Designing a minibinder against leptin

The target is leptin from Cypriniformes: MYFPALLYPCILGMLSLVHGIPVHPDRLKNMVKLQADTIILRIKDHNEKLKLYPKLLIGDPELYPEVPADRHIQGLGSIMDTLTIFQKVLQRLPKGHVSQIRSDLSTLLGYLKERTTSMHCILKEPANGRSLDAFLEENATHHITLGYLALDRLKQFMQKLIVNLDQLKSC

The starting binder is: MSKREKQKEEIITMLADFLEELDENGVDDEIIRELFEEFLSATKKFLRNPGKRNYYFKIIKFIYELFQDLREKIRKEKQ

Backbone model:
Amino acid sequence: MYFPALLYPCILGMLSLVHGIPVHPDRLKNMVKLQADTIILRIKDHNEKLKLYPKLLIGDPELYPEVPADRHIQGLGSIMDTLTIFQKVLQRLPKGHVSQIRSDLSTLLGYLKERTTSMHCILKEPANGRSLDAFLEENATHHITLGYLALDRLKQFMQKLIVNLDQLKSC
Amino acid sequence: MSKREKQKEEIITMLADFLEELDENGVDDEIIRELFEEFLSATKKFLRNPGKRNYYFKIIKFIYELFQDLREKIRKEKQ
């Protein structure tokens, strides 16, 4: 049984590497792109099930301005700040339709956090926690409206991230 | 007529549209009923916060846009 015996040490070696080794920049790009594509597809599927495709007001950034729209991407910190806001918004929504999207977003944030640690990034604390909490207290009962808008903006941000993957090389 | 009074008249028209749909389909469509509750909630905030009338009016119109989109898709599926 020579072939299986050789395989086990390679598998154990790879598991050790995953636990302690920085993610290679090209591999991180691929992992981030795959996760962003998955989130985009899940949001499209969610919207198909709700049968909602508004076109007029969905693009107005003054509508629910605490939910990020058209956010600038400049390095890992800017990406993580924006995704953390989306994570908080989605956590206040009913579990049903968004639980898988929340899980995918948490995985993506995990990749980025690991990268910032390996790069020894010095990141500022996000400035906006209390204002966002107050907004969510007032608006989280608007499950359909806030939920749809947040998912649409998250989808747009994922699309922007995919074409800005070079920004994963910077803090 | 002030802009706020024009906004109120628009809200009344949207409310009438909502009520017609609820009467036709009853309260059986959970998403339409939830949108109606959100519409009422936003309308109360509009009335109680004159200084934020444009902010809440945008939210009301967005809720109504979602209602219109859902209504059109439901009607197509019944054909």
């Amino acid at each position: 049984m020579y072939f299986p015996a050789l395989l086990y040490p390679c598998i154990l070696g790879m598991l050790s590497l995953v636990h302690g080794i920085p993610v290679h920049p090209d591999r991180l790009k691929n992992m981030v792109k795959l996760q962003a594509d998955t989130i985009i597809l899940r949001i499209k599927d969610h919207n198909e099930k709700l049968k909602l495709y508004p076109k007029l007001l969905i693009g107005d950034p003054e509508l629910y301005p605490e939910v990020p729209a058209d956010r600038h991407i400049q390095g890992l910190g800017s990406i993580m700040d924006t995704l953390t806001i989306f994570q908080k918004v989605l956590q206040r929504l009913p579990k049903g339709h968004v639980s898988q999207i929340r899980s995918d977003l948490s995985t993506l944030l995990g990749y980025l956090k690991e990268r910032t640690t390996s790069m020894h990034c010095i990141l500022k604390e996000p400035a906006n926690g209390r204002s966002l909490d107050a907004f969510l207290e007032e608006n989280a009962t608007h499950h359909i409206t806030l939920g749809y808008l947040a998912l649409d903006r998250l989808k747009q941000f994922m699309q922007k991230l995919i074409v800005n993957l070079d920004q994963l090389k910077s803090c | 007529m002030s802009k706020r009074e024009k906004q109120k008249e628009e809200i009344i028209t949207m409310l009438a549209d909502f009520l017609e749909e609820l009467d036709e389909n009853g309260v059986d469509d959970e998403i339409i009923r939830e949108l109606f509750e959100e519409f009422l909630s936003a309308t109360k905030k509009f009335l109680r916060n004159p200084g934020k009338r444009n902010y809440y009016f945008k939210i009301i119109k967005f809720i109504y846009e979602l209602f219109q989109d859902l209504r059109e898709k439901i009607r197509k599926e019944k054909q």

All structures here are computed, and whether a change helps or hurts binding is a prediction that no measurement has confirmed.

What happens if the binder's glutamate 38 goes to aspartate, tyrosine 56 to phenylalanine and leucine 70 to alanine? The mutant is predicted to bind far worse than the baseline, the best design so far, and has no reliable pose. Originally Glu38, on helix 2, hydrogen-bonds to leptin's backbone from His143 to Thr145, while Tyr56, on helix 3, bonds to leptin's Glu138. Shortening one and removing the other's hydroxyl could both cost bonds. The binder's Leu70 hardly reaches the target.

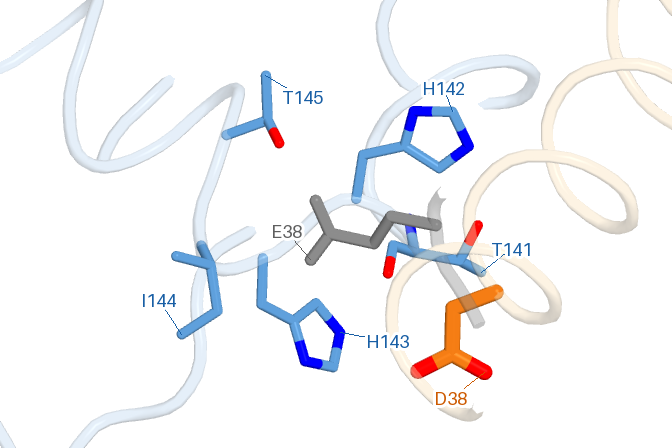
Glutamate 38 to aspartate, overlaid on the baseline pose near leptin's Thr141 to Thr145, with the old side chain gray, the new one orange and target residues blue. In every panel, a dashed line is a polar contact in that particular model; the description keeps to bonds found in a majority of the models.

What about tyrosine 55 to phenylalanine, on helix 3? Predicted binding is reduced. The tyrosine only grazes leptin, whereas phenylalanine rests on its Pro65. The binder's Asp69 stops packing against leptin's Tyr53, but the contacts offer no clear explanation.

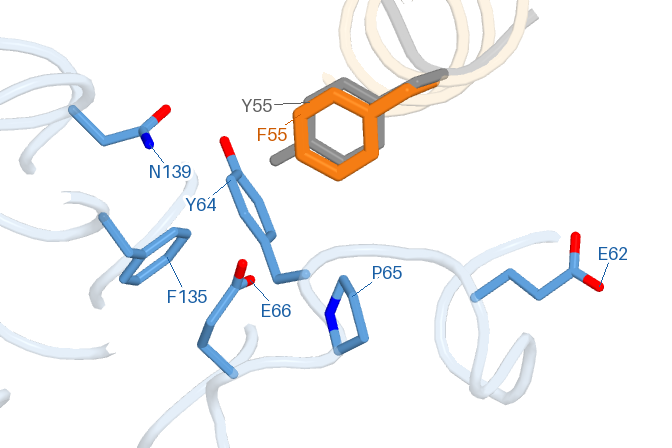
Tyrosine 55 to phenylalanine, near leptin's Tyr64 and Pro65.

Suppose glutamate 38 goes to threonine, serine 41 to alanine and phenylalanine 62 to methionine? The combination is computed to be strongly unfavorable, with no dependable pose. Besides shortening residue 38, it removes the helix 2 hydroxyl that bonds to leptin's His142 and the helix 3 ring lying among leptin's Pro54, Leu57, Ile58, Leu63 and Leu149. Any of these could contribute.

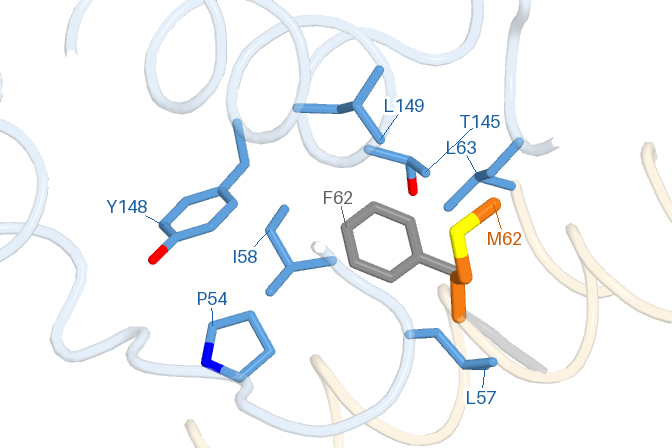
Phenylalanine 62 to methionine, overlaid on the baseline pose near leptin's Ile58, Leu63 and Leu149.

How do leucine 35 to isoleucine, glutamate 65 to arginine and leucine 70 to tyrosine fare? Predicted binding is essentially unchanged. On helix 2, Ile35 keeps the contact with leptin's Ile144. On helix 3, Arg65 gives up glutamate's bonds to the target backbone from Lys55 to Leu57, while Tyr70 gains packing against leptin's Lys51 and Leu52. Gains and losses may cancel, and the baseline stands.

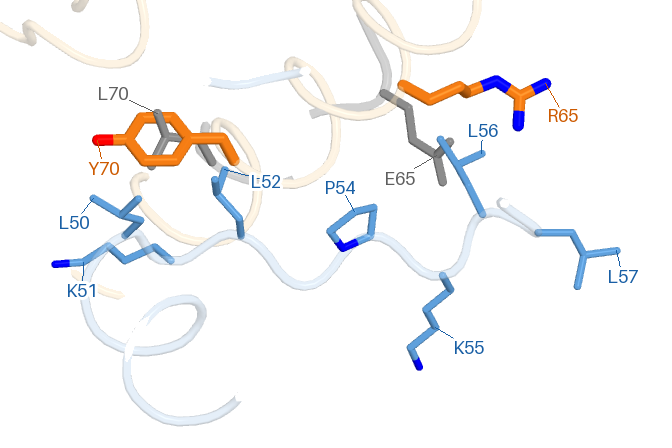
Glutamate 65 to arginine and leucine 70 to tyrosine, beside leptin's Lys51, Leu52 and Leu56.

What does glutamate 34 to glutamine do on helix 2? This mutant is predicted to bind better and becomes the baseline. Both side chains lie against leptin's Ile144, but glutamine adds a hydrogen bond to the backbone of leptin's Thr141. Unlike a carboxylate, its amide can donate a bond, which plausibly explains the gain.

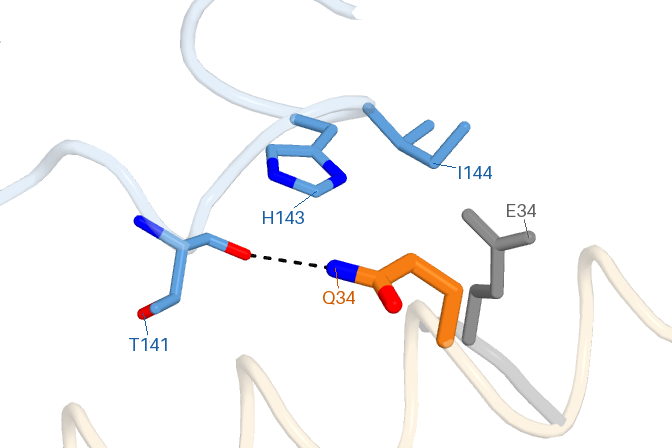
Glutamate 34 to glutamine, near leptin's Thr141, His143 and Ile144.

With Gln34 in place, what comes of tyrosine 55 to leucine and leucine 66 to methionine? The pair is predicted to bind worse. Met66, on helix 3, keeps leptin's Leu52 and Pro54 and also reaches Ile144, Thr145 and Tyr148. However, Leu55 loses the packing that tyrosine now makes on leptin's Pro65. Both replacements of Tyr55 accompany a decline, suggesting that tyrosine matters, though Met66 may share the blame.

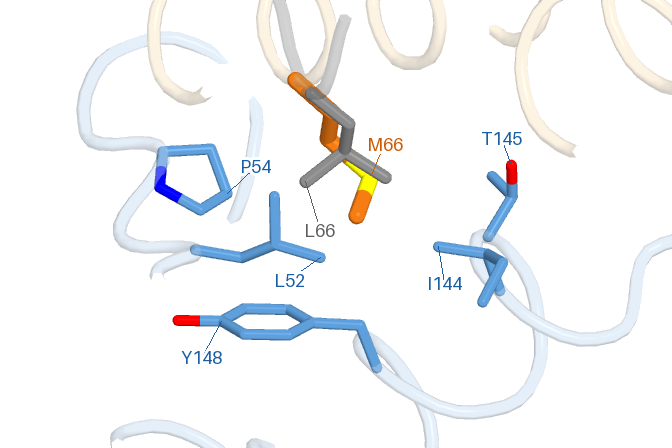
Leucine 66 to methionine, among leptin's Leu52, Pro54 and Tyr148.

What if glutamate 38 to aspartate is paired with leucine 70 to isoleucine? Predicted binding is sharply reduced. Asp38 still bonds to leptin's Thr145 but loses the backbone of His143 and Ile144, probably because it is one carbon shorter. The binder's Gln34 also loses its bond to leptin's Thr141, while Ile70 gains packing on leptin's Leu52.

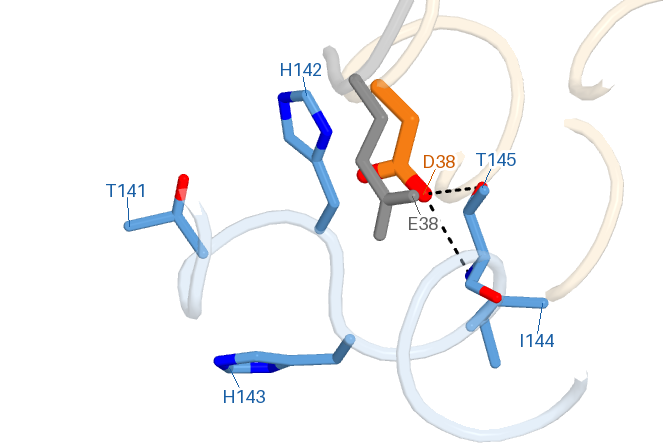
Glutamate 38 to aspartate, beside leptin's His143, Ile144 and Thr145.

And glutamate 38 to aspartate with lysine 58 to methionine? This too is predicted to bind much worse. Asp38 forfeits the same bonds, and uncharged Met58, on helix 3, cannot keep lysine's salt bridges to leptin's Asp60 and Glu62. The recurring decline points to Asp38, leaving the cost of Met58 uncertain.

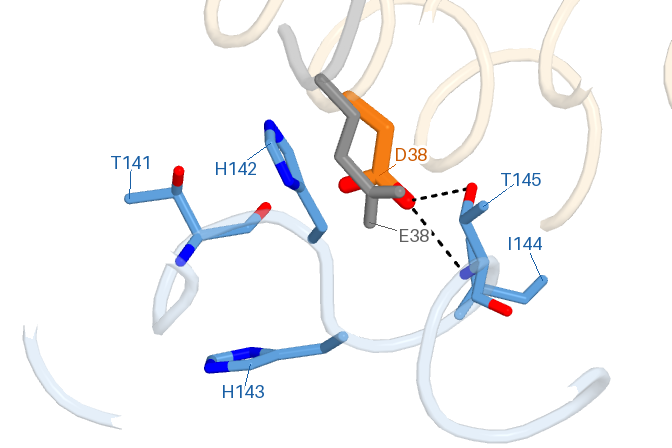
Glutamate 38 to aspartate, with leptin's Thr141 to Thr145.

What follows from glutamine 34 to leucine and isoleucine 63 to tyrosine? The mutations are computed to be very unfavorable. Leu34 keeps leptin's Ile144 but cannot bond to Thr141. Tyr63, on helix 3, retains isoleucine's contact with leptin's Thr145 and adds hydrogen bonds there and to His142. The lost amide or the added bulk may outweigh those bonds.

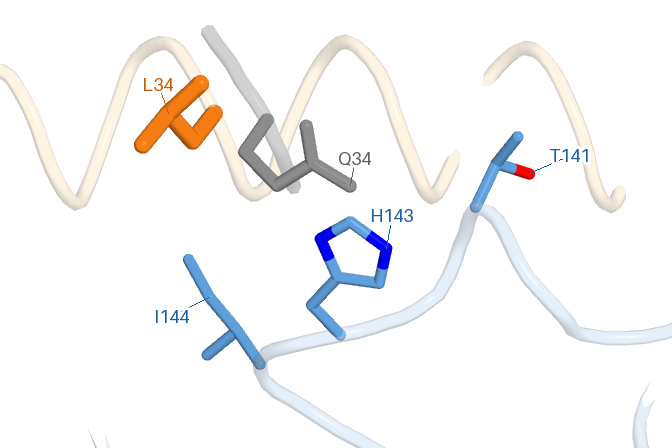
Glutamine 34 to leucine, near leptin's Thr141 and Ile144.

How about isoleucine 31 to tryptophan, glutamate 65 to valine and leucine 70 to isoleucine? The mutant is predicted to bind far worse. Trp31, on helix 2, extends its contacts from leptin's Ile144 to Leu50 and Leu52, and Ile70 also meets that Leu52. Val65 touches leptin's Leu57 but loses the backbone bonds. Since Arg65 lost those without a net penalty, they are an incomplete explanation; crowding by tryptophan is another possibility.

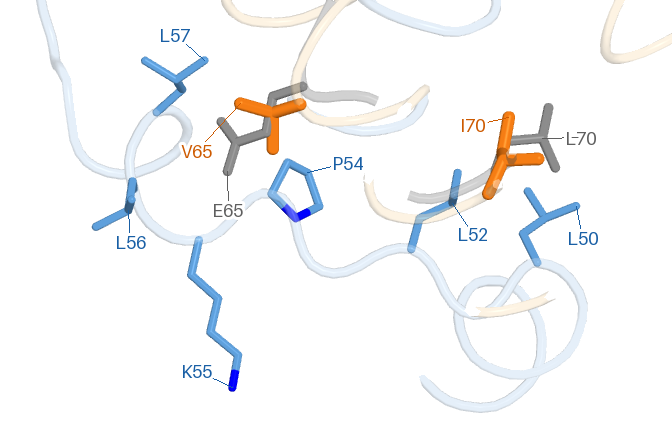
Glutamate 65 to valine and leucine 70 to isoleucine, near leptin's Leu52 and Leu57.

What is the effect of isoleucine 31 to threonine? Predicted binding stays about the same, and the baseline is kept. The smaller, more polar threonine only brushes leptin's Leu50 and Ile144, so isoleucine's packing on the latter seems to contribute little.

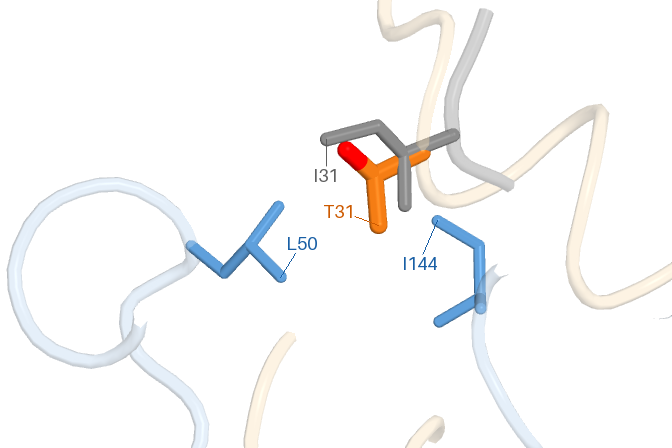
Isoleucine 31 to threonine, near leptin's Leu50 and Ile144.

Where do glutamate 38 to histidine and lysine 61 to tryptophan lead? Predicted binding is greatly reduced. His38 bonds to leptin's Tyr64 and Thr145 but abandons the backbone, and the binder's Ser41 loses leptin's His142. Trp61, on helix 3, lies against leptin's Leu57, which lysine scarcely reached. That gain apparently cannot replace the lost bonds.

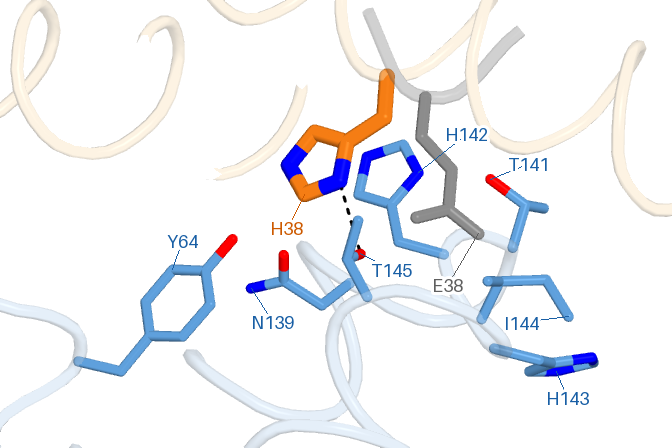
Glutamate 38 to histidine, among leptin's Tyr64, His142 and Thr145.

What does glutamate 38 to lysine do alone? It is computed to be strongly unfavorable, and no trustworthy pose emerges. Leptin's His143 to Thr145 begin a helix, where exposed backbone NH groups typically welcome a negative hydrogen-bond acceptor. Glutamate probably caps this helix end, which positively charged lysine cannot do.

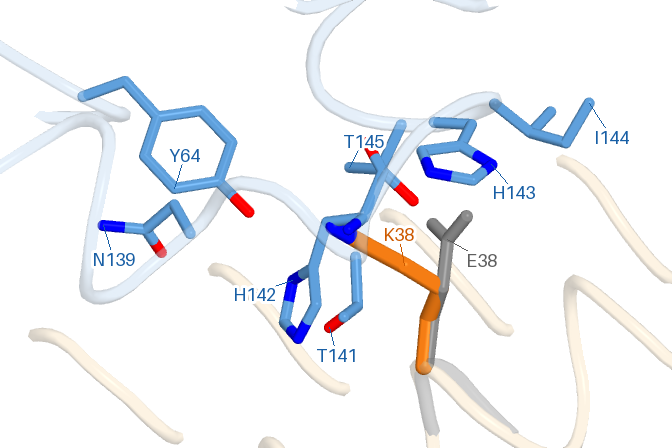
Glutamate 38 to lysine, overlaid on the baseline pose near leptin's His143 to Thr145.

What happens with aspartate 69 to serine and lysine 73 to glutamine, both on helix 3? Predicted binding is improved, and both mutations join the baseline. Ser69 keeps aspartate's bond to the backbone of leptin's Tyr53. Gln73 gives up bonds to the backbone of leptin's Lys49 and Leu50 but stays against Lys51. Removing a positive charge beside that lysine may help, though neither mutation is tested alone.

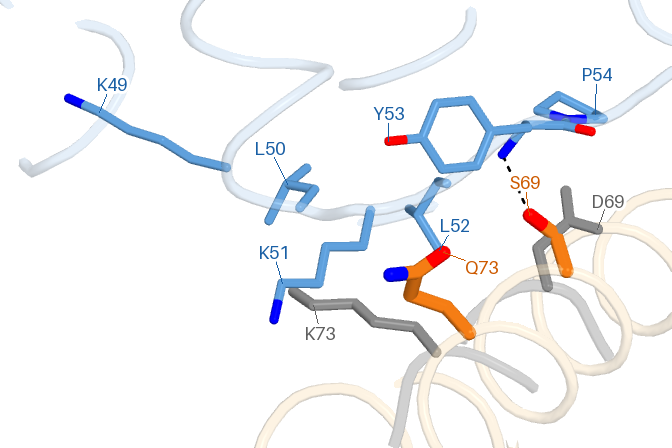
Aspartate 69 to serine and lysine 73 to glutamine, along leptin's Lys49 to Pro54.

How does this baseline respond to isoleucine 59 to glutamate, phenylalanine 62 to valine and glutamate 65 to alanine? The mutant is predicted to bind better, and all three are carried forward. On helix 3, Glu59 keeps isoleucine's contact with leptin's Tyr64 and adds hydrogen bonds to it and to His142. Val62 covers less than phenylalanine but retains leptin's Ile58, Leu63 and Leu149. Ala65 loses its backbone bonds while still touching leptin's Leu56. The binder's Tyr55 now bonds to the backbone of leptin's Tyr64, while bonds to leptin's Glu138 disappear. Smaller side chains may let the helix settle into these new bonds, but the credit cannot be divided.

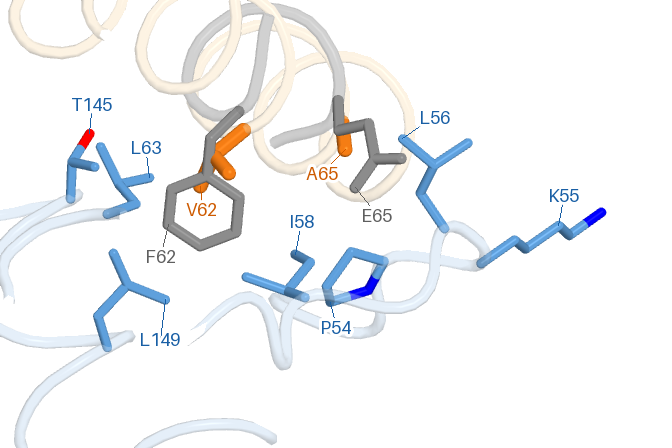
Phenylalanine 62 to valine and glutamate 65 to alanine, near leptin's Leu56, Ile58, Leu63 and Leu149.

What of glutamate 38 to tyrosine, glutamate 59 to phenylalanine and leucine 70 to isoleucine? Predicted binding is heavily reduced, with no credible pose. Bulky rings replace the carboxylates that bonded to leptin's helix end and to its Tyr64 and His142, probably disrupting both sites. The effect of Ile70, where leucine touched leptin's Lys51, cannot be separated.

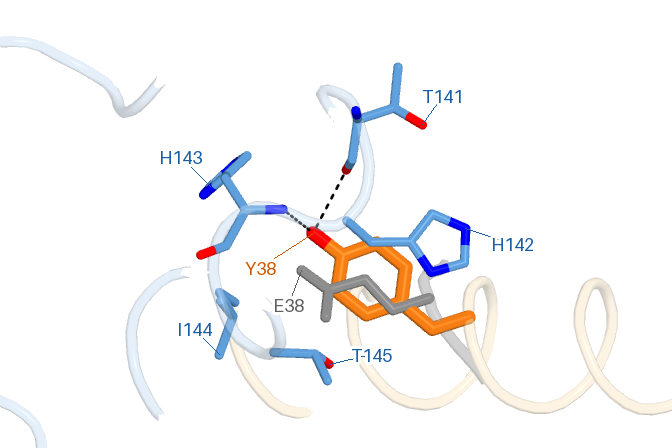
Glutamate 38 to tyrosine, overlaid on the baseline pose near leptin's Thr141 to Thr145.

And if glutamate 38 goes to alanine, serine 41 to glycine and glutamate 59 to histidine? The mutant is predicted to bind much worse. Ala38 and Gly41 lose their hydrogen bonds and hardly reach leptin, and the binder shifts position. His59 trades bonds to leptin's Tyr64 and His142 for bonds to Thr141 and Thr145, apparently a poor substitute for the lost cap.

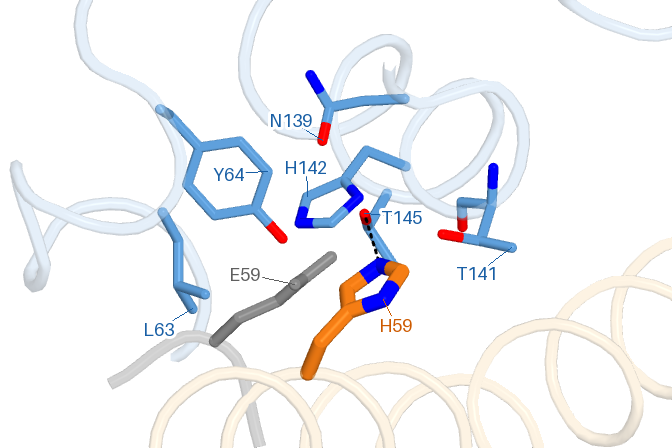
Glutamate 59 to histidine, near leptin's Tyr64, Thr141, His142 and Thr145.

The best design carries Gln34, Glu59, Val62, Ala65, Ser69 and Gln73. It has a confidently modelled interface and is predicted to bind far better than the starting binder: MSKREKQKEEIITMLADFLEELDENGVDDEIIRQLFEEFLSATKKFLRNPGKRNYYFKEIKVIYALFQSLREQIRKEKQ

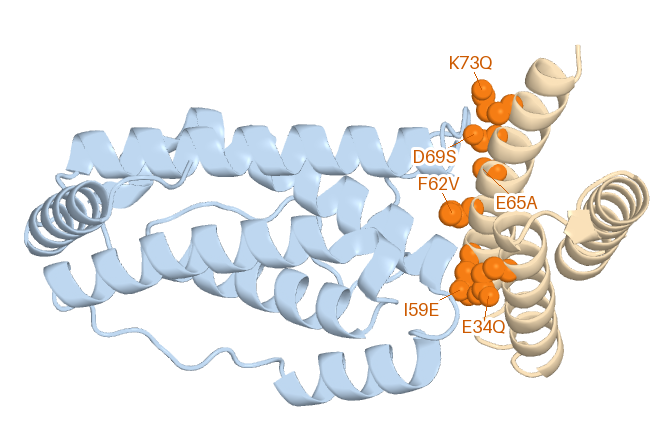
The whole final complex, with leptin pale blue, the binder pale orange and side chains that differ from the start as orange spheres.

Above all, the predictions favor glutamate at binder position 38, facing the helix that begins at leptin's His143. Every mutant replacing it fares much worse, even with aspartate. Nearby they favor a donor, Gln34, for leptin's Thr141 backbone, and the best design keeps Ser41 against leptin's His142.

Along helix 3 they favor Tyr55 and, as a group, Glu59 for leptin's Tyr64 and His142 with small nonpolar residues at 62 and 65. Lys58 stays opposite leptin's Asp60 and Glu62, Ile63 and Leu66 supply nonpolar packing, and neutral, polar Ser69 and Gln73 together suit leptin's loop from Lys51 to Tyr53. The predictions argue against changing the length or charge of Glu38, giving up Tyr55, or adding bulk merely to touch more of the target.